The target is a bacterial adenine phosphoribosyltransferase.

Target sequence: MNLKDYIREVPDYPKKDVSFKDITPLISNINAFKFCLDRMSYLINSIEKKVEYFASIDARGFIFGSALSDRLNIPNILIRKKGKLPPPVLSQNYNLEYGTSEIQVSKLTIPKEKNILIIDDLIASGGSAEASSILMESAGNNVLGICVGIKLSYLNPEKVFKKEIYSVCNY

Starting nanobody, numbered sequentially along the chain: DVQLVESGGGVVQPGGSLRLSCVASGYLSLFLLLGWYRQAPGKEREKVAHIYSNGETKYADSAKGRFTISRDESKNTVYLQMNSLRPEDTAAYYCRAYNYDTEDDYWGQGTLVTVSS

Structure prediction before any mutation:
Amino acid sequence: MNLKDYIREVPDYPKKDVSFKDITPLISNINAFKFCLDRMSYLINSIEKKVEYFASIDARGFIFGSALSDRLNIPNILIRKKGKLPPPVLSQNYNLEYGTSEIQVSKLTIPKEKNILIIDDLIASGGSAEASSILMESAGNNVLGICVGIKLSYLNPEKVFKKEIYSVCNY
Amino acid sequence: DVQLVESGGGVVQPGGSLRLSCVASGYLSLFLLLGWYRQAPGKEREKVAHIYSNGETKYADSAKGRFTISRDESKNTVYLQMNSLRPEDTAAYYCRAYNYDTEDDYWGQGTLVTVSS
Repeated sequence: MNLKDYIREVPDYPKKDVSFKDITPLISNINAFKFCLDRMSYLINSIEKKVEYFASIDARGFIFGSALSDRLNIPNILIRKKGKLPPPVLSQNYNLEYGTSEIQVSKLTIPKEKNILIIDDLIASGGSAEASSILMESAGNNVLGICVGIKLSYLNPEKVFKKEIYSVCNY
Repeated sequence: DVQLVESGGGVVQPGGSLRLSCVASGYLSLFLLLGWYRQAPGKEREKVAHIYSNGETKYADSAKGRFTISRDESKNTVYLQMNSLRPEDTAAYYCRAYNYDTEDDYWGQGTLVTVSS
């Protein structure tokens, strides 16, 4: 199975000369989705340190993080955009140089001194991954890296996010 | 907020060269589509060259072999080296930066290039 056959490339979306990677066909095909989750599970199981929690990034990360949580018996934490969680919250600015985006986690559910793996559908610039890592570490946890379905390698996320990136598909 | 400032435009004879510069306020490493566009009088704005964070470049057919896009991250600057200039290269040249994470799209004010004898 070639997972790229289930990822729709949409030219000129949302802006001219930008190519959007649409995961809708992947999620809507149960065999493709299960195959993607199998590949992600393989990558997660290969990590030397035990993954004790997932932290899923709003909103498409929740799809993968919840499915993997059930498969691998690993609890899941939601990282949400500002204003989507009731207080008390812990917050971090998204892509620190912009100051225009903020992510949050519930103080009631965030663990301490745990190995955390961040989960998302896709990593682009690495900005959201970096902000999420800082947020998890600010609560006293150890971030092992990020696992994604899709990595946009031409955007060089490694320049921003210095921890390990585990990906199924690379573009 | 990111601002892009182009420079290096001017009047040059056919066959000449110019180097355009685009300085960004902010970190270019976080902006993932960097490029040069141009708009000749009475025409639509068109792509000239793109450079991605991994260093890959793409050129419009009209620019291939004559123009080179590059960047210097330490200076937050993107360059367009234009060689073998032709009268049809006469246009306002614009720098663009697009952030895939935030979907923010930034354009400079433009720098004018005139190729005439």

All structures and binding effects described here are computed, so however plausible they seem, they remain unmeasured predictions.

## Variant 1: CDR1 and CDR2

Mutating the nanobody's phenylalanine 31 to tryptophan, leucine 33 to tyrosine and tyrosine 52 to aspartate is predicted to be severely damaging. In the parent, here the starting design, Phe31 has no stable contact, Leu33 grazes target Asp17 and Val18, and Tyr52 rests against target Tyr154. The variant cannot be placed reliably, but losing that aromatic contact is a possible cause.

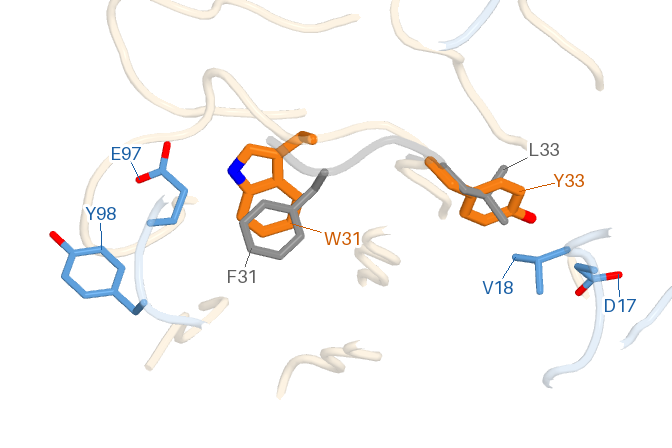
Phenylalanine 31 to tryptophan and leucine 33 to tyrosine (old side chains gray, new orange), with target Asp17, Val18, Glu97 and Tyr98 in blue. Here and below, any dashes link polar atoms that lie close in one sampled model; the text counts only contacts that most of the models share.

## Variant 2: all three loops

The calculation disfavors phenylalanine 31 to methionine, tyrosine 52 to phenylalanine and aspartate 101 to asparagine. The parent's Asp101 lies against target Tyr94 and hydrogen-bonds to target Ser125 and the backbone of Ser125 and Gly127. Backbone NH groups suit a carboxylate, so a neutral amide may fit less well, although no dependable model confirms this.

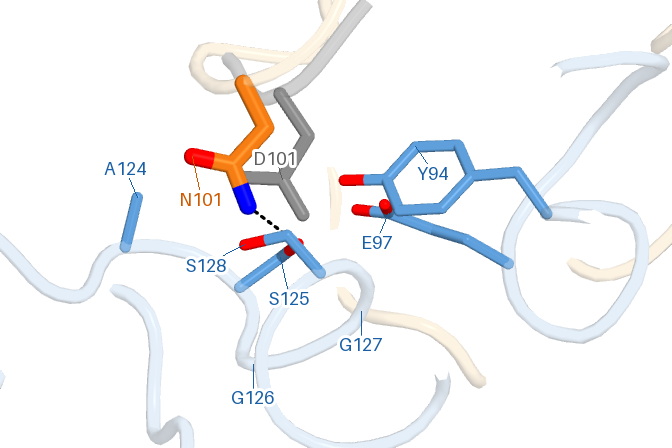
Aspartate 101 to asparagine, with target Tyr94, Glu97 and Ala124 through Ser128.

## Variant 3: two arginines

Phenylalanine 31 to arginine with tyrosine 100 to arginine is strongly disfavored. The parent's Tyr100 contacts target Val18 and Leu155, a hydrophobic surface that would offer a charged group little compensation for shedding water. Where the arginines would sit is unresolved.

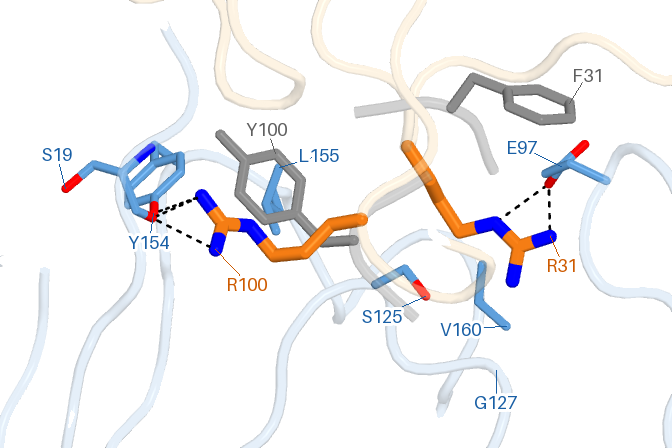
Tyrosine 100 to arginine and phenylalanine 31 to arginine, with target residues including Glu97, Ser125, Tyr154 and Leu155.

## Variant 4: a tyrosine and two isoleucines

Together, leucine 30 to tyrosine, asparagine 54 to isoleucine and tyrosine 100 to isoleucine are predicted to be very damaging and yield no trustworthy complex. In the parent, Leu30 only brushes target Ser125 and Val160, while Asn54 contacts target Tyr154 and pairs with it backbone to backbone. Branched isoleucine might disturb this pairing, or substitute poorly for the flat ring at 100.

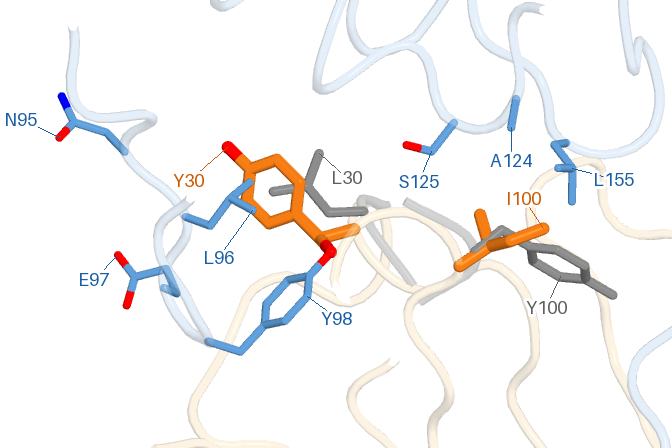
Tyrosine 100 to isoleucine and leucine 30 to tyrosine, with target Asn95 through Tyr98, Ala124, Ser125 and Leu155.

## Variant 5: CDR3

Asparagine 99 to leucine, tyrosine 100 to alanine and aspartate 105 to tyrosine fare far worse than the parent in the calculation. The parent's Asn99 has no lasting contact, and its Asp105 touches target Lys15. The new arrangement is uncertain, but alanine probably covers little of target Val18 and Leu155, and an acid beside a lysine is also lost.

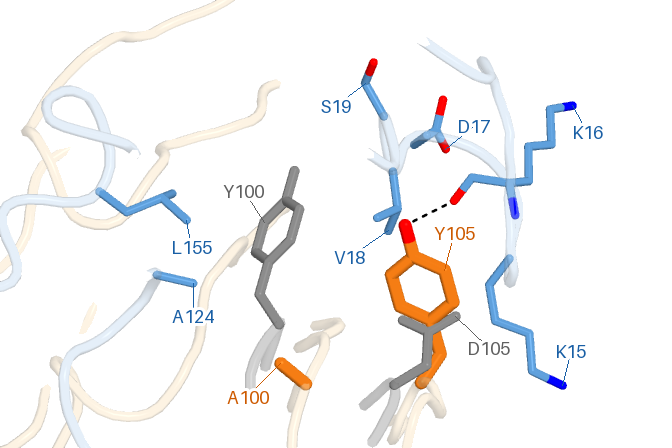
Aspartate 105 to tyrosine and tyrosine 100 to alanine, with target Lys15 through Ser19, Ala124 and Leu155.

## Variant 6: CDR2

The combination of tyrosine 52 to methionine, serine 53 to asparagine and glutamate 56 to leucine is disfavored. Met52 loses the contact with target Tyr154. Asn53 still touches target Leu155, but trades serine's backbone pairing with Tyr154 for a hydrogen bond to the Leu155 backbone. Position 56 stays out of contact.

Elsewhere, nanobody Leu32 gains contact with target Val18, and Leu33 with Asp17 and Val18, while nanobody Glu103 leaves target Pro14. The gains apparently cannot offset the losses around target Tyr154.

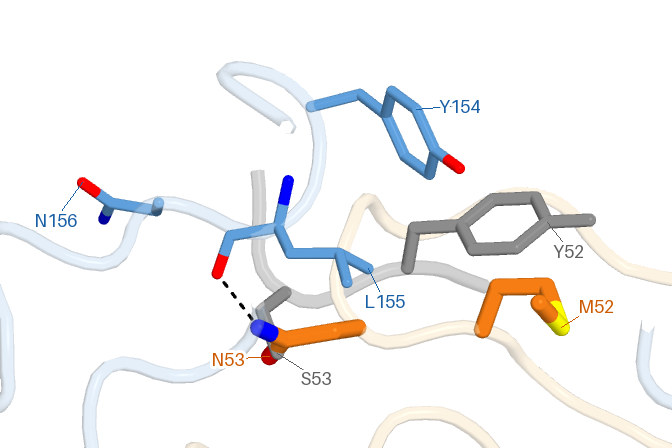
Serine 53 to asparagine and tyrosine 52 to methionine, with target Tyr154, Leu155 and Asn156.

## Variant 7: a glycine, a lysine and a valine

Heavy damage is predicted for leucine 33 to glycine, tyrosine 52 to lysine and tyrosine 98 to valine. Besides removing the ring beside target Tyr154, these mutations shrink nanobody Tyr98, which lies against target Lys15 and Val18. Valine may be too short to reach both, though the modelled placement is too doubtful to tell.

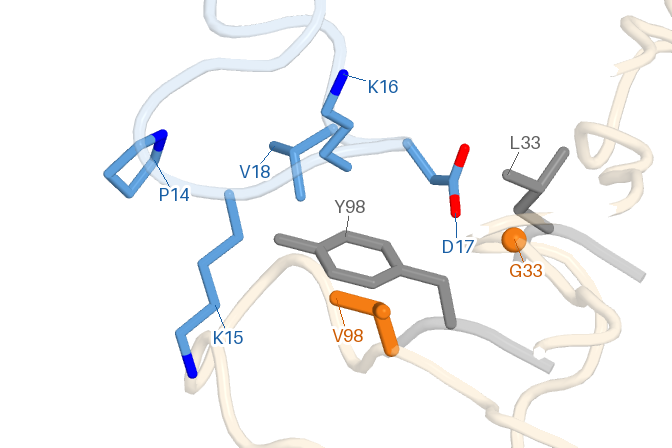
Tyrosine 98 to valine and leucine 33 to glycine, with target Pro14 through Val18.

## Variant 8: aliphatic substitutions

Leucine 30 to methionine, leucine 32 to valine and serine 53 to isoleucine are jointly disfavored, with no clear binding geometry. The parent's Leu32 and Ser53 both touch target Leu155. Valine might fall short of it, while isoleucine could crowd the backbone pairing with target Tyr154.

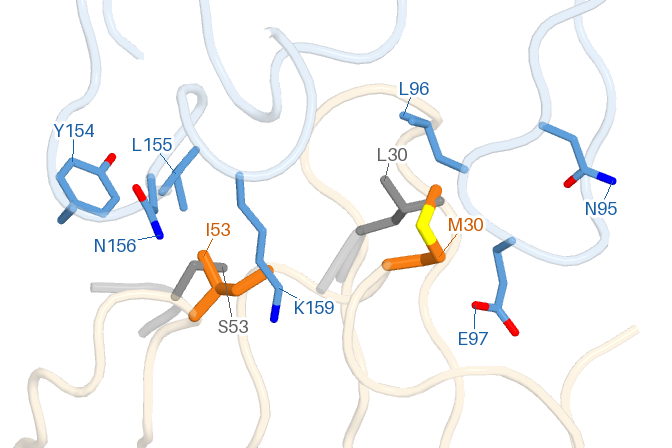
Serine 53 to isoleucine and leucine 30 to methionine, with target Asn95 through Glu97, Tyr154 through Asn156, and Lys159.

## Variant 9: two acids and a phenylalanine

Leucine 32 to aspartate, tyrosine 100 to phenylalanine and aspartate 101 to glutamate are predicted to be advantageous, and this variant becomes the parent. Asp32 keeps the contact with target Leu155, adds Ser125 and forms a salt bridge with Lys159. Phe100 still covers target Val18 and Leu155, suggesting that the hydroxyl is dispensable.

The longer Glu101 gives up aspartate's hydrogen bonds and its contact with target Tyr94, instead resting against target Ser125 and bonding to the side chain and backbone of Ser128. Nanobody Val2 also meets target Tyr98. No single mutation can be credited.

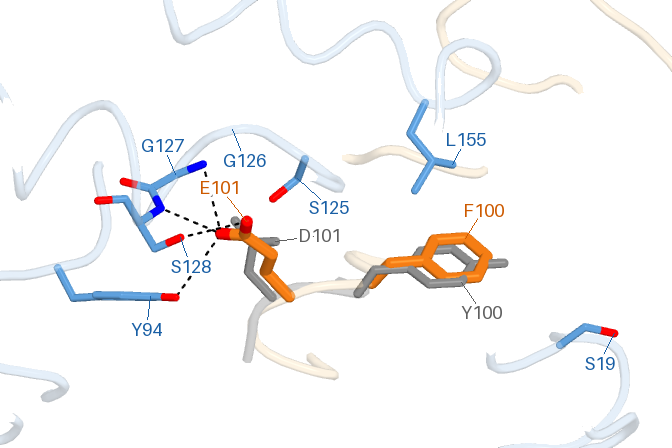
Aspartate 101 to glutamate and tyrosine 100 to phenylalanine, with target residues including Tyr94, Ser125 through Ser128, and Leu155.

## Variant 10: CDR2 and CDR3

The calculation strongly disfavors tyrosine 52 to isoleucine, serine 53 to tyrosine and glutamate 101 to glutamine, and finds no convincing placement. The ring beside target Tyr154 goes, bulk arrives where Ser53 now touches target Leu155 and Lys159, and the charge near target Ser128 disappears. Any of these could be responsible.

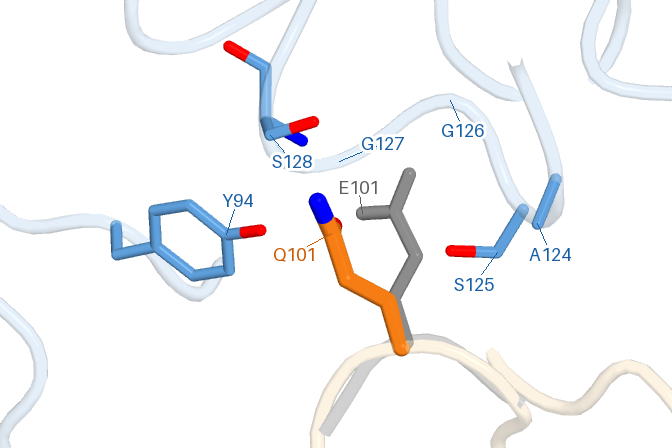
Glutamate 101 to glutamine, laid onto the parent's pose, with target Tyr94 and Ala124 through Ser128.

## Variant 11: neighbors in CDR2

Serine 53 to glycine with asparagine 54 to serine is favored by the calculation, and both are carried forward. Gly53 only skims target Tyr154 through Asn156 and Lys159, giving up serine's closer contacts. Ser54 retains the contact and backbone pairing with target Tyr154 and adds a hydrogen bond to that backbone. Small residues may let the loop settle more comfortably here.

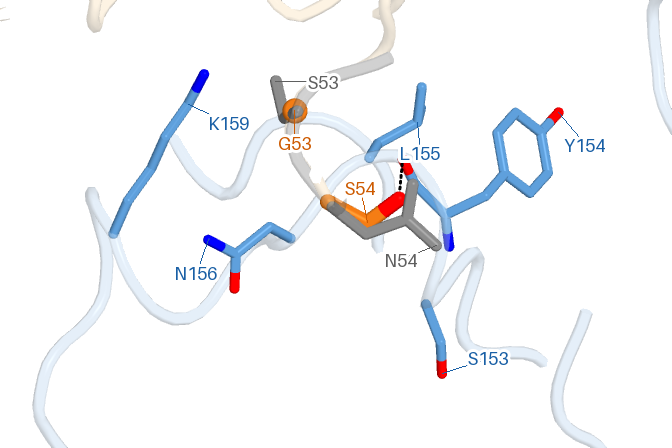
Asparagine 54 to serine and serine 53 to glycine, with target Ser153 through Asn156 and Lys159.

## Variant 12: CDR1 and CDR3

Tyrosine 27 to histidine, serine 29 to aspartate and tyrosine 98 to arginine are predicted to be highly damaging. The parent's Tyr27 leans on target Glu97, and its Ser29 grazes target Lys159. Arginine at 98 would put like charge near target Lys15, a possible liability that the unreliable model cannot establish.

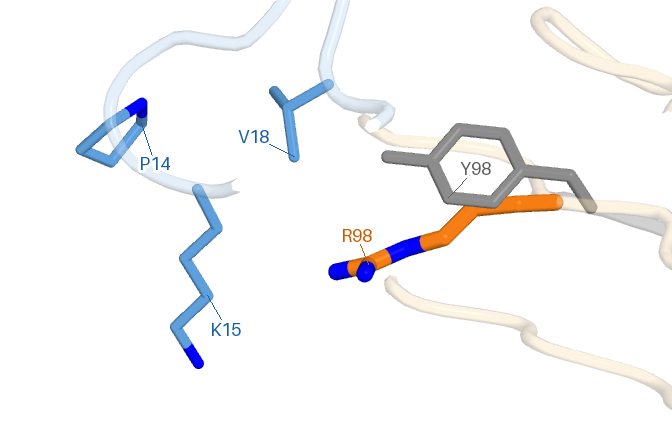
Tyrosine 98 to arginine, with target Pro14, Lys15 and Val18.

## Variant 13: three aromatic positions

A large loss is computed for tyrosine 27 to phenylalanine, phenylalanine 31 to histidine and tyrosine 52 to aspartate, with no well-defined complex. The parent's Tyr27 contacts target Glu97, and its Phe31 scarcely reaches target Lys159. Both remain rings, so losing the one against target Tyr154 seems the likelier cause.

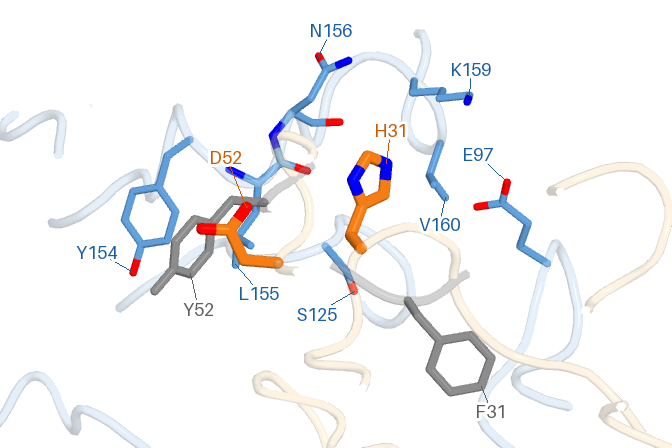
Phenylalanine 31 to histidine and tyrosine 52 to aspartate, with target residues including Glu97, Tyr154, Leu155 and Lys159.

## Variant 14: an isoleucine and an aspartate

Serine 29 to isoleucine with tyrosine 52 to aspartate is strongly disfavored and leaves the binding mode unclear. Because nanobody Ser29 has only a glancing contact with target Lys159, suspicion again falls on the lost Tyr52, although it is never mutated alone.

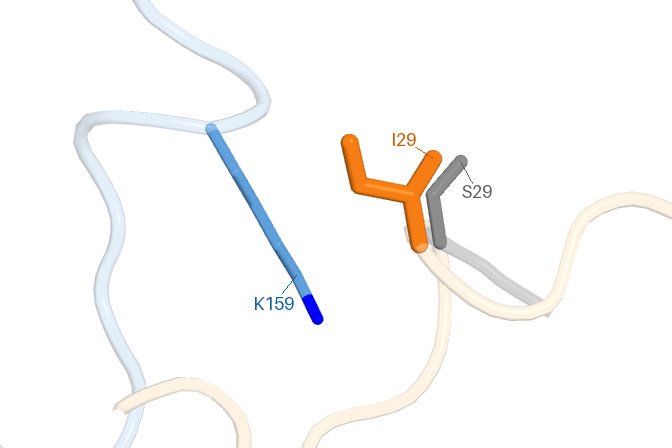
Serine 29 to isoleucine, laid onto the parent's pose, with target Lys159.

## Variant 15: positions 50, 54 and 100

Histidine 50 to tyrosine, serine 54 to histidine and phenylalanine 100 to leucine are predicted to be severely damaging. No credible complex emerges. Larger rings could crowd target Asp17, which His50 touches, or disrupt the bonds from Ser54 to target Tyr154. Leucine, like isoleucine earlier, may cover target Val18 and Leu155 less well than a ring.

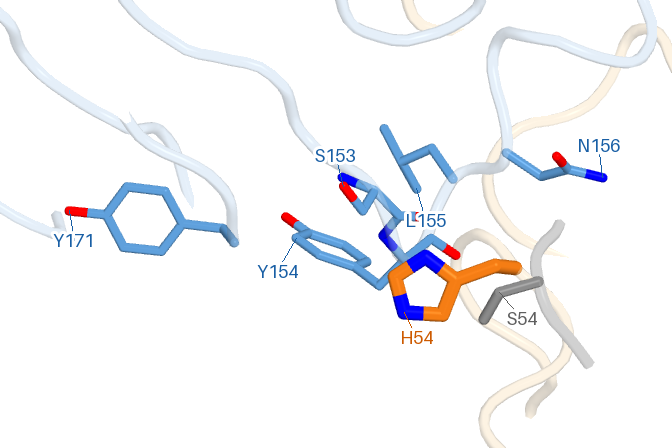
Serine 54 to histidine, laid onto the parent's pose, with target Ser153 through Asn156 and Tyr171.

## Variant 16: positions 31, 33 and 58

The calculation favors phenylalanine 31 to leucine, leucine 33 to methionine and lysine 58 to glutamate, and all are kept. Leu31 exchanges a marginal contact with target Lys159 for packing against target Tyr98, which plausibly helps. Met33 lightly touches target Asp17 as well as the Val18 that leucine grazed. Position 58 has no stable contact before or after, so contacts cannot explain any effect it has.

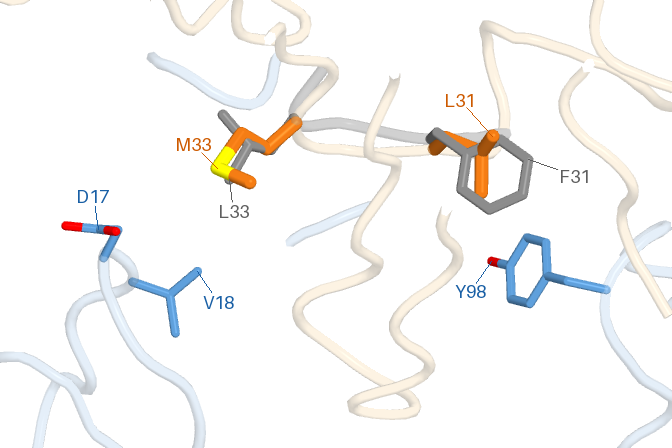
Phenylalanine 31 to leucine and leucine 33 to methionine, with target Asp17, Val18 and Tyr98.

## What the predictions favor

Variant 16, which includes the mutations of variants 9 and 11, is the best design overall. It is predicted to be far better than the start, with moderate confidence in its interface.

Final sequence: DVQLVESGGGVVQPGGSLRLSCVASGYLSLLDMLGWYRQAPGKEREKVAHIYGSGETEYADSAKGRFTISRDESKNTVYLQMNSLRPEDTAAYYCRAYNFETEDDYWGQGTLVTVSS

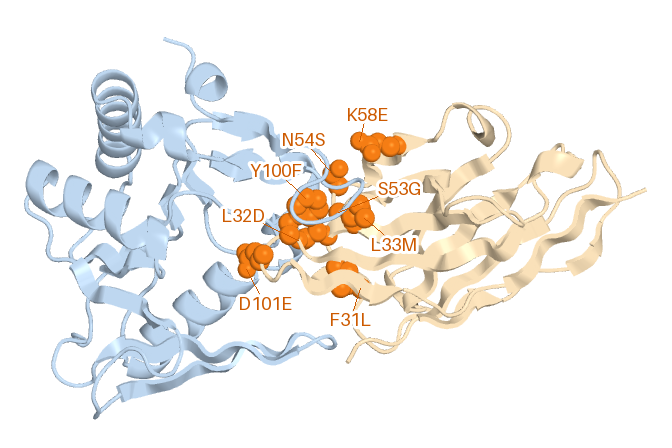
The final complex, with the target pale blue, the nanobody pale orange and side chains that differ from the start as orange spheres.

Around target Tyr154 and Leu155, the predictions favor tyrosine at nanobody position 52, small residues at 53 and 54 that pair with the target backbone, and an aromatic ring at 100 spanning target Leu155 and Val18. They also favor an acid at 101, with glutamate hydrogen-bonding to target Ser125, Gly126 and Ser128. Nanobody Asp32 touches target Ser125 and Leu155, though in the final model only nanobody Glu73 forms a salt bridge with target Lys159.

Nanobody Tyr37, His50, Arg96 and Tyr98 hold the target's Lys15 to Val18 loop. The target's own Tyr98 offers a further surface, met by nanobody residues including Val2, Leu31 and Tyr106.

The predictions argue against replacing nanobody Tyr52 or Tyr98, adding bulk at 53 or 54, removing the ring at 100 or neutralizing 101. Since every variant combines mutations, these preferences are inferred from patterns and remain untested one by one.